Scientist: The target is a bacterial transcriptional regulator of the Rrf2 family: MKLTQRADYGIAAVLYLSQKNEAHRSSLDEISRSTEIPEEFLRKIFQILVKSGIIDSFKGRGGGVSLARSPKDITIAEIIEPLEGEMGLVRGLRKEERCPRSSECRASSFWRKTQRNFLQILDRTSIKDLIEGGKQNARKS

The starting design is an 86-residue minibinder: SDEEDKEAVRAILQAAFEETKAQRDNKDPEAVKRAAKRRARRVAREFGLDLDDEVFDVFYFFGRLGYRYYGNSEVFSNVLRDAWNQ

Folding the sequences together gives this model.
Amino acid sequence: MKLTQRADYGIAAVLYLSQKNEAHRSSLDEISRSTEIPEEFLRKIFQILVKSGIIDSFKGRGGGVSLARSPKDITIAEIIEPLEGEMGLVRGLRKEERCPRSSECRASSFWRKTQRNFLQILDRTSIKDLIEGGKQNARKS
Amino acid sequence: SDEEDKEAVRAILQAAFEETKAQRDNKDPEAVKRAAKRRARRVAREFGLDLDDEVFDVFYFFGRLGYRYYGNSEVFSNVLRDAWNQ
């Protein structure tokens, strides 16, 4: 789905920015060329990520975007959720569809546990972990 | 058992990852997703599981992440293993 592709592009763009000096401000054109993401998609993605506090946007000459926080402090979930919303895999796990009062929580325990574990992984995995291949950083949650 | 569940998750994730990799030159994203779904469902059935569309969407997303950013799913497999032991 396009929603999944937007998350992929969001992660790619943040990974690109994470490799820059903290003072560097990247233009949309620079990022688009390096990541091969169309500028149209980047513009939409960055509007969302600025609002979410993941990147800063700077207008004018010498402007562009940069990370608002260190890559070690930005989780994959913080990028995906603004772009896609909650994954929405089991209704009982979303905030407005509270599970404790519903027999829906008796659905397949395997799939419910799997979804919960995936969500935990997204919450614990930082952009730095993703760059470094993760073996050391899985313990820092 | 819990160990069988972990193996099923890994195998389904690997199936989605490998099909996404195999389809890397296919420019029709819906065709890529359908192919990944077929492969992942086939693998899930080997463990006695039916893979519904909502759960498949999660496996597909992680499979694409693993392919796109690592060339394999080793990071996600290790993190899944650790999370599952919680």
């Amino acid at each position: 789905m396009k929603l999944t592709q937007r998350a992929d592009y969001g992660i790619a763009a943040v990974l690109y920015l994470s490799q820059k000096n903290e003072a560097h401000r990247s233009s949309l054109d620079e990022i688009s060329r390096s990541t091969e993401i169309p500028e149209e998609f980047l513009r939409k993605i960055f509007q969302i990520l600025v609002k979410s506090g993941i990147i800063d946007s700077f207008k004018g000459r010498g402007g562009g975007v940069s990370l608002a926080r260190s890559p070690k402090d930005i989780t994959i979930a913080e990028i995906i959720e603004p772009l896609e919303g909650e994954m929405g895999l089991v209704r009982g796990l979303r905030k407005e569809e509270r599970c404790p009062r519903s027999s829906e929580c008796r659905a397949s325990s395997f799939w419910r546990k799997t979804q919960r574990n995936f969500l935990q992984i997204l919450d614990r995995t930082s952009i730095k972990d993703l760059i470094e291949g993760g073996k050391q950083n899985a313990r820092k949650s | 058992s819990d160990e069988e569940d972990k193996e099923a998750v890994r195998a389904i994730l690997q199936a989605a990852f490998e099909e996404t990799k195999a389809q890397r030159d296919n420019k029709d994203p819906e065709a890529v997703k359908r192919a990944a779904k077929r492969r992942a469902r086939r693998v899930a059935r080997e463990f006695g599981l039916d893979l519904d569309d909502e759960v498949f969407d999660v496996f597909y997303f992680f499979g694409r992440l693993g392919y796109r950013y690592y060339g394999n799913s080793e990071v996600f497999s290790n993190v899944l293993r650790d999370a599952w032991n919680q």

Where does it sit?

Colleague: On a mostly helical site, where the target presents hydrophobic F110, W111, F118 and I121, along with charged D8 and K113. All the structures and binding outcomes we discuss are computed, not measured.

Scientist: The first step mutates the binder with I12A, E30L and D50E. I12 grazes target W111, D50 makes a backbone hydrogen bond with it, and E30 has no lasting contact. Is predicted binding weaker or stronger?

Colleague: Weaker, with no reliable placement on the target. Shortening I12 may remove hydrophobic support, but the three effects cannot be separated.

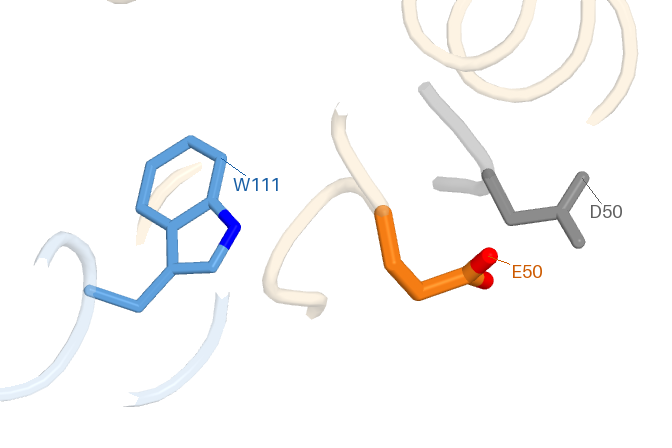
Binder mutation D50E beside target W111, with the old side chain gray, the new one orange and target residues blue. Each close-up shows one of several predicted models, with close polar atoms joined by dashes; the discussion ignores those that don't recur across predictions.

Scientist: Next come I12E and R64K. I12 lies by target W111, and R64 forms a salt bridge with target D8. Is this a predicted improvement?

Colleague: No, a large setback, and the pose is uncertain. Lysine keeps the positive charge, so I suspect the charge introduced at hydrophobic position 12.

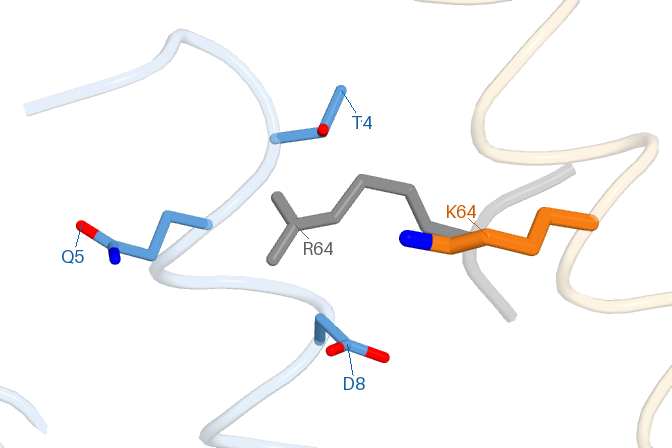
R64K near target T4, Q5 and D8.

Scientist: D50 hydrogen-bonds to target W111, and L80 rests against target F118 and I121. Does D50N with L80D raise, lower or preserve predicted binding?

Colleague: Preserves it. N50 only brushes W111 and D80 loses the packing, suggesting neither original contact is essential.

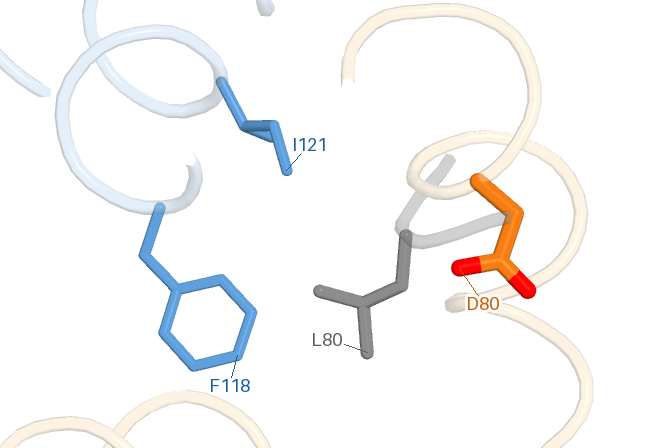
L80D beside target F118 and I121.

Scientist: A83 touches target I121. If the current lead acquires A83Q, which way is binding expected to move?

Colleague: Probably nowhere. Q83 keeps that contact and hydrogen-bonds to target R124, while binder D5 gains a salt bridge with target R106. Competition from water may offset these polar gains.

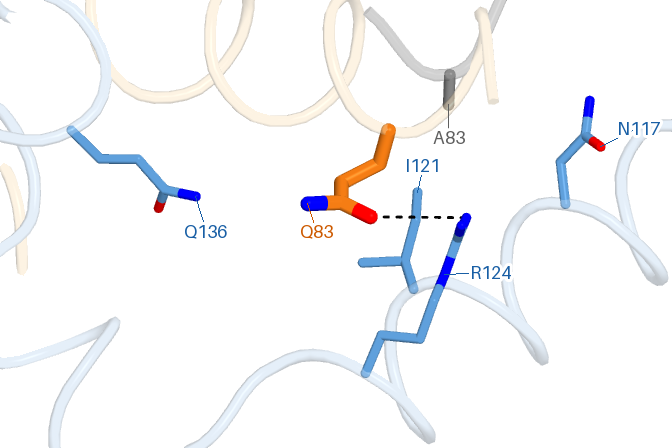
A83Q among target N117, I121, R124 and Q136.

Scientist: Now E30I and V79N. E30 has no regular partner, while V79 leans on target I121. Weaker or stronger in the prediction?

Colleague: Neither. I30 stays unengaged and N79 just reaches target N137, so the valine's contact seems dispensable.

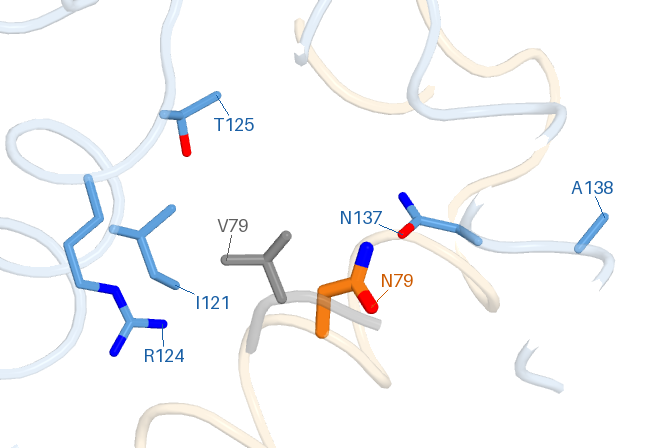
V79N near target I121, R124, T125 and N137.

Scientist: E54 skims target G88. Is E54Q predicted to improve on the current lead?

Colleague: No, they are roughly equal. Q54 grazes target M1, R91 and Q115, and binder F62 loses target I121. Position 54 looks peripheral, with little need for a charge.

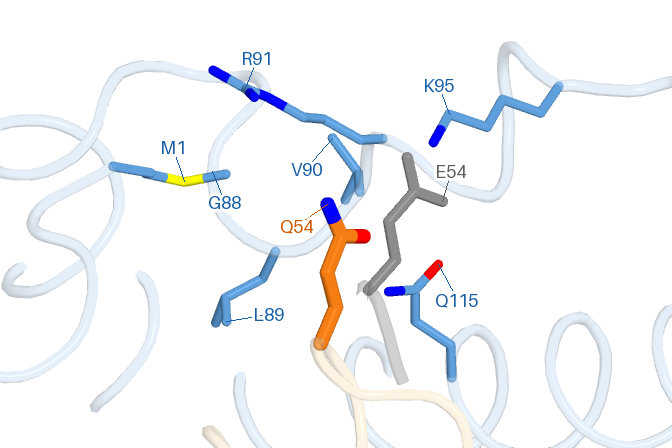
E54Q with target M1, G88, R91 and Q115.

Scientist: Take A8L, I12K and F59Q. A8 meets target F110, I12 brushes target W111, and F59 nestles against target W111, T114 and F118. What does this step do to predicted binding?

Colleague: Lowers it sharply, leaving no trustworthy pose. Replacing a central aromatic ring with an amide plausibly costs packing, though the bulkier L8 or charged K12 could also be responsible.

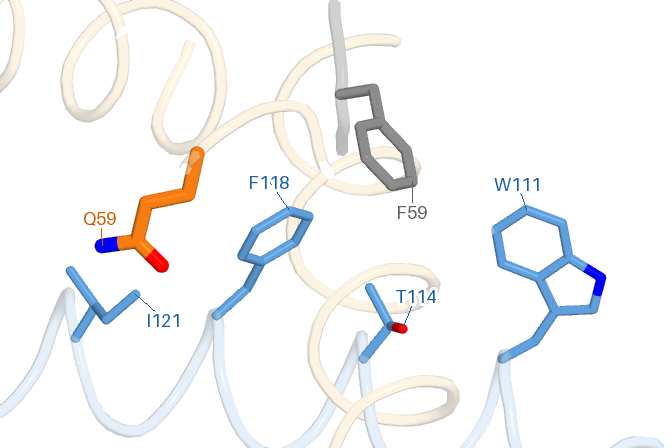
F59Q, laid onto the earlier design's pose, with target W111, T114, F118 and I121.

Scientist: Back to A83, against target I121. Where would A83N send modelled binding?

Colleague: It most likely stays flat. N83 touches and hydrogen-bonds to target R124, but binder V9 loses target F118, and binder Y69 loses its bond to target A12's backbone. These changes may cancel.

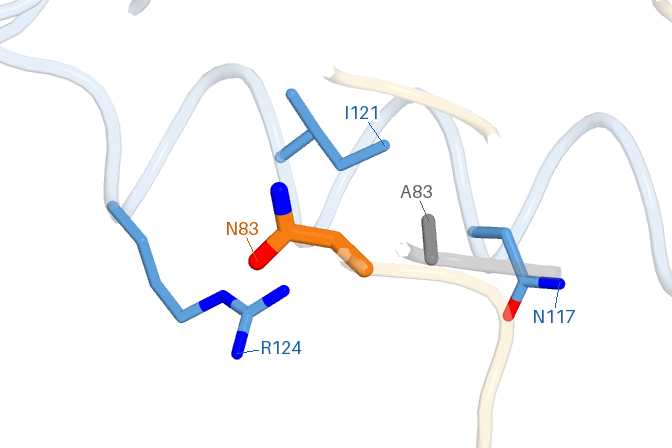
A83N beside target N117, I121 and R124.

Scientist: V75 makes glancing contact with target G133. Is binding computed to be weaker or stronger with V75A?

Colleague: Neither. A75 has no persistent contact, and binder W84 picks up target F118. The valine probably contributes little.

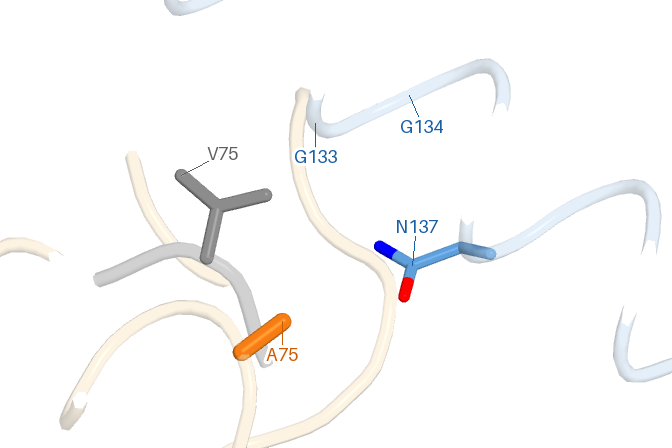
V75A near target G133, G134 and N137.

Scientist: R68 only just reaches target D8. Does R68L count as a predicted improvement?

Colleague: No, it is about level. Leucine does not engage the target, and so marginal a contact is presumably cheap to lose.

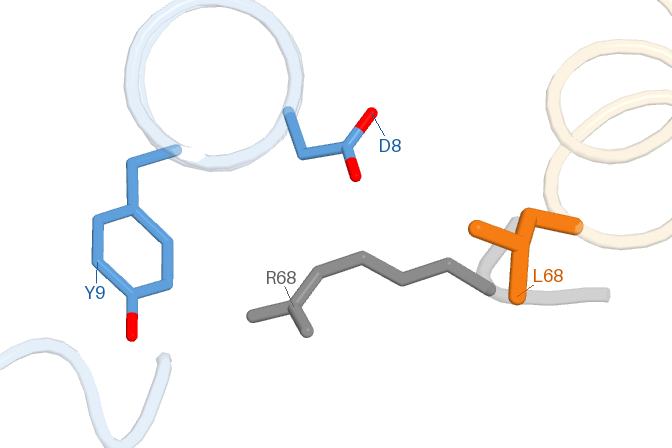
R68L beside target D8 and Y9.

Scientist: R68M changes that same neighbor of target D8, and D82P accompanies it at a position without a target partner. Is expected binding raised, lowered or preserved?

Colleague: Preserved. M68 lies against D8, and P82 remains unengaged. Proline often disrupts helices, but may be tolerated this near the chain's end.

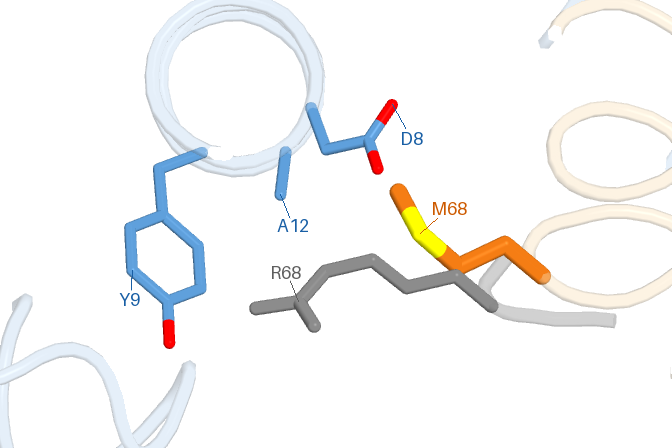
R68M with target D8, Y9 and A12.

Scientist: Suppose the current lead takes R64N, replacing the arginine that bridges to target D8. Which way does the prediction move?

Colleague: It holds steady. The bridge disappears and the pose shifts. Binder I12 and D52 settle against target W111 as binder F59 leaves it, binder F61 trades target I80 for D8, and binder V9 loses target F118. The rearrangement may compensate. The starting design is still the current lead.

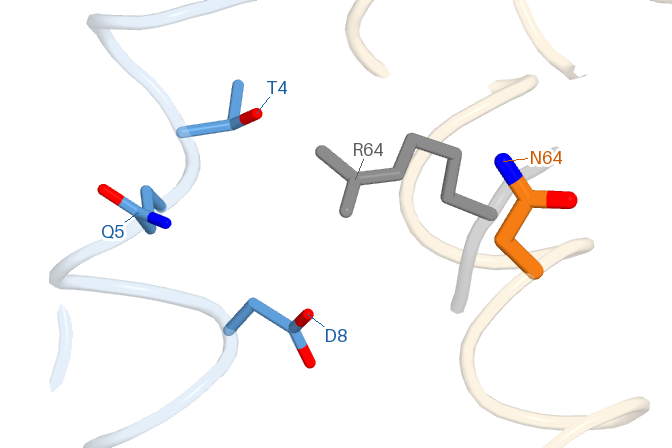
R64N near target T4, Q5 and D8.

Scientist: Next are V9A and L80F. V9 contacts target F110, T114 and F118, while L80 contacts target F118 and I121. Weaker or stronger?

Colleague: Predicted to be far stronger, and this becomes the current lead. A9 retains only F110, while F80 keeps both of leucine's partners. Binder I12 gains target F110, and binder F47 and L49 engage target R106. Binder L51 and F59 release target W111, and Y69 loses its bond to target A12. A smaller side chain paired with a larger ring may seat the helices better, but neither mutation can take the credit alone.

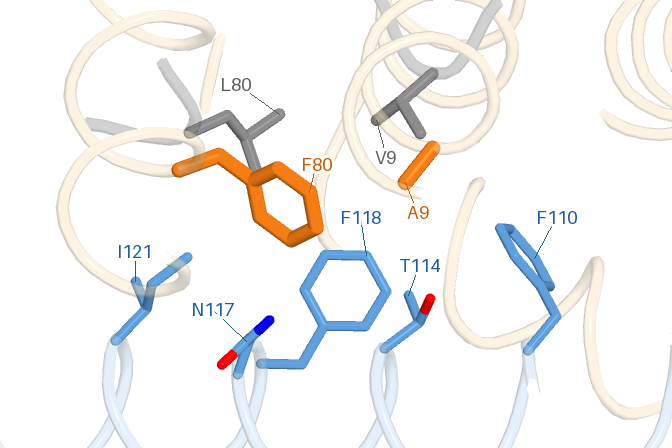
V9A and L80F with target F110, T114, N117, F118 and I121.

Scientist: V55 sits against target W111. Is V55M predicted to improve on this new lead?

Colleague: No, it is a step backward, so valine stays. M55 still meets W111, and binder Y69 regains its bond to target A12, but binder L51 loses target A107 and F110. The longer side chain may displace the neighboring loop.

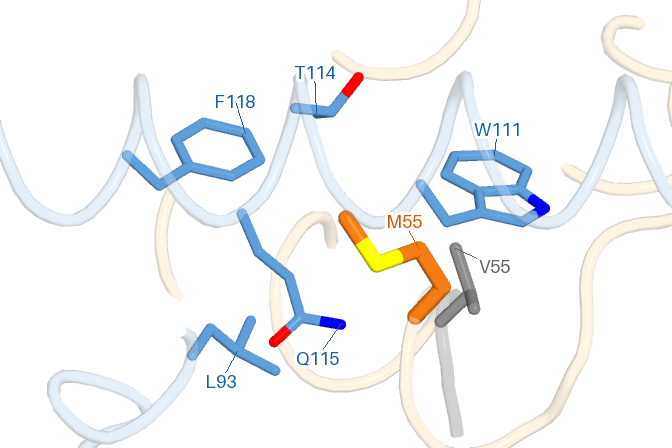
V55M among target L93, W111, T114, Q115 and F118.

Scientist: A35L, Y60A and N78K all replace residues lacking consistent target contact. Do they raise, lower or preserve computed binding?

Colleague: They raise it, and all three carry forward. None of the new residues engages the target, although binder D52 gains target G92 and binder F61 gains target I11. The effect may be indirect, and the contacts do not identify which mutation matters.

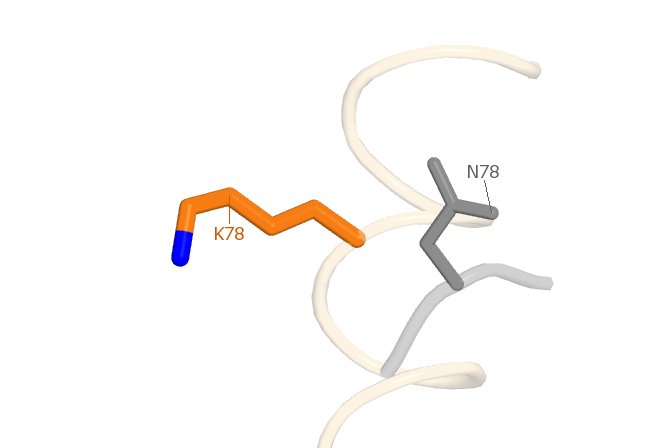
N78K, with no target residue close enough to draw.

Scientist: S73 also lacks a stable target contact. With S73F in the current lead, where is binding expected to go?

Colleague: Upward, most likely, so it is kept. F73 has no steady partner either, but binder F80 now presses against target N117, and both F80 and binder W84 gain backbone hydrogen bonds with it. The ring may adjust how the fourth helix sits.

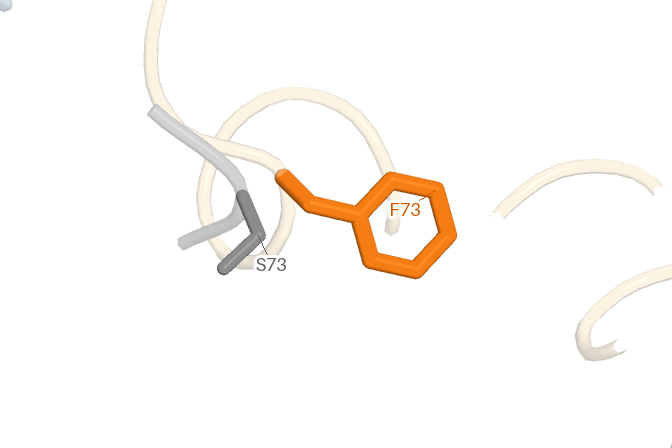
S73F, with no target residue near enough to show.

Scientist: Which design comes out best overall?

Colleague: The one carrying V9A, A35L, Y60A, S73F, N78K and L80F. It is predicted to bind far better than the start, with a confidently modelled interface: SDEEDKEAARAILQAAFEETKAQRDNKDPEAVKRLAKRRARRVAREFGLDLDDEVFDVFAFFGRLGYRYYGNFEVFSKVFRDAWNQ

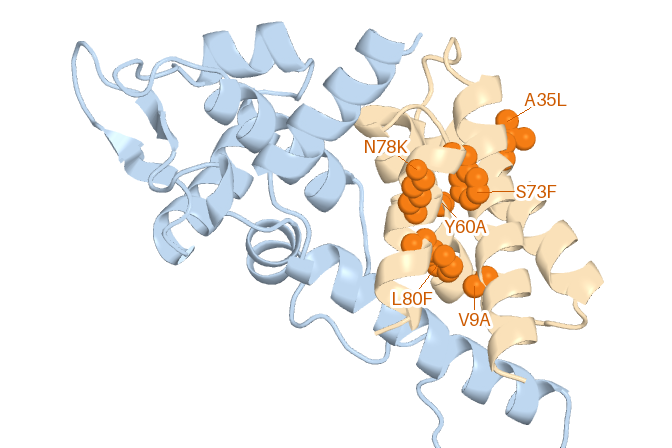
The whole final complex, with the target pale blue, the binder pale orange and side chains that differ from the start as orange spheres.

Scientist: So what does this target want from a binder?

Colleague: The predictions favor a broad hydrophobic face. Binder F59, F62 and F80 surround target F118, with binder W84 against target K113, T114 and N117. Binder A9, I12, L49 and L51 cover target F110, while binder F61 and Y69 meet target I11. Small A9 paired with aromatic F80 is favored, as is compact valine over methionine at 55. Positions outside the interface count too, namely F73 and the combination of L35, A60 and K78.

Polar contacts seem less decisive. Binder R64 and R68 pair with target D8 in the final design, yet replacing either in the starting design changes little, as does adding a hydrogen bond at 83. The predictions argue against shrinking or charging I12 and making F59 polar, with the caution that those mutations only appear alongside others.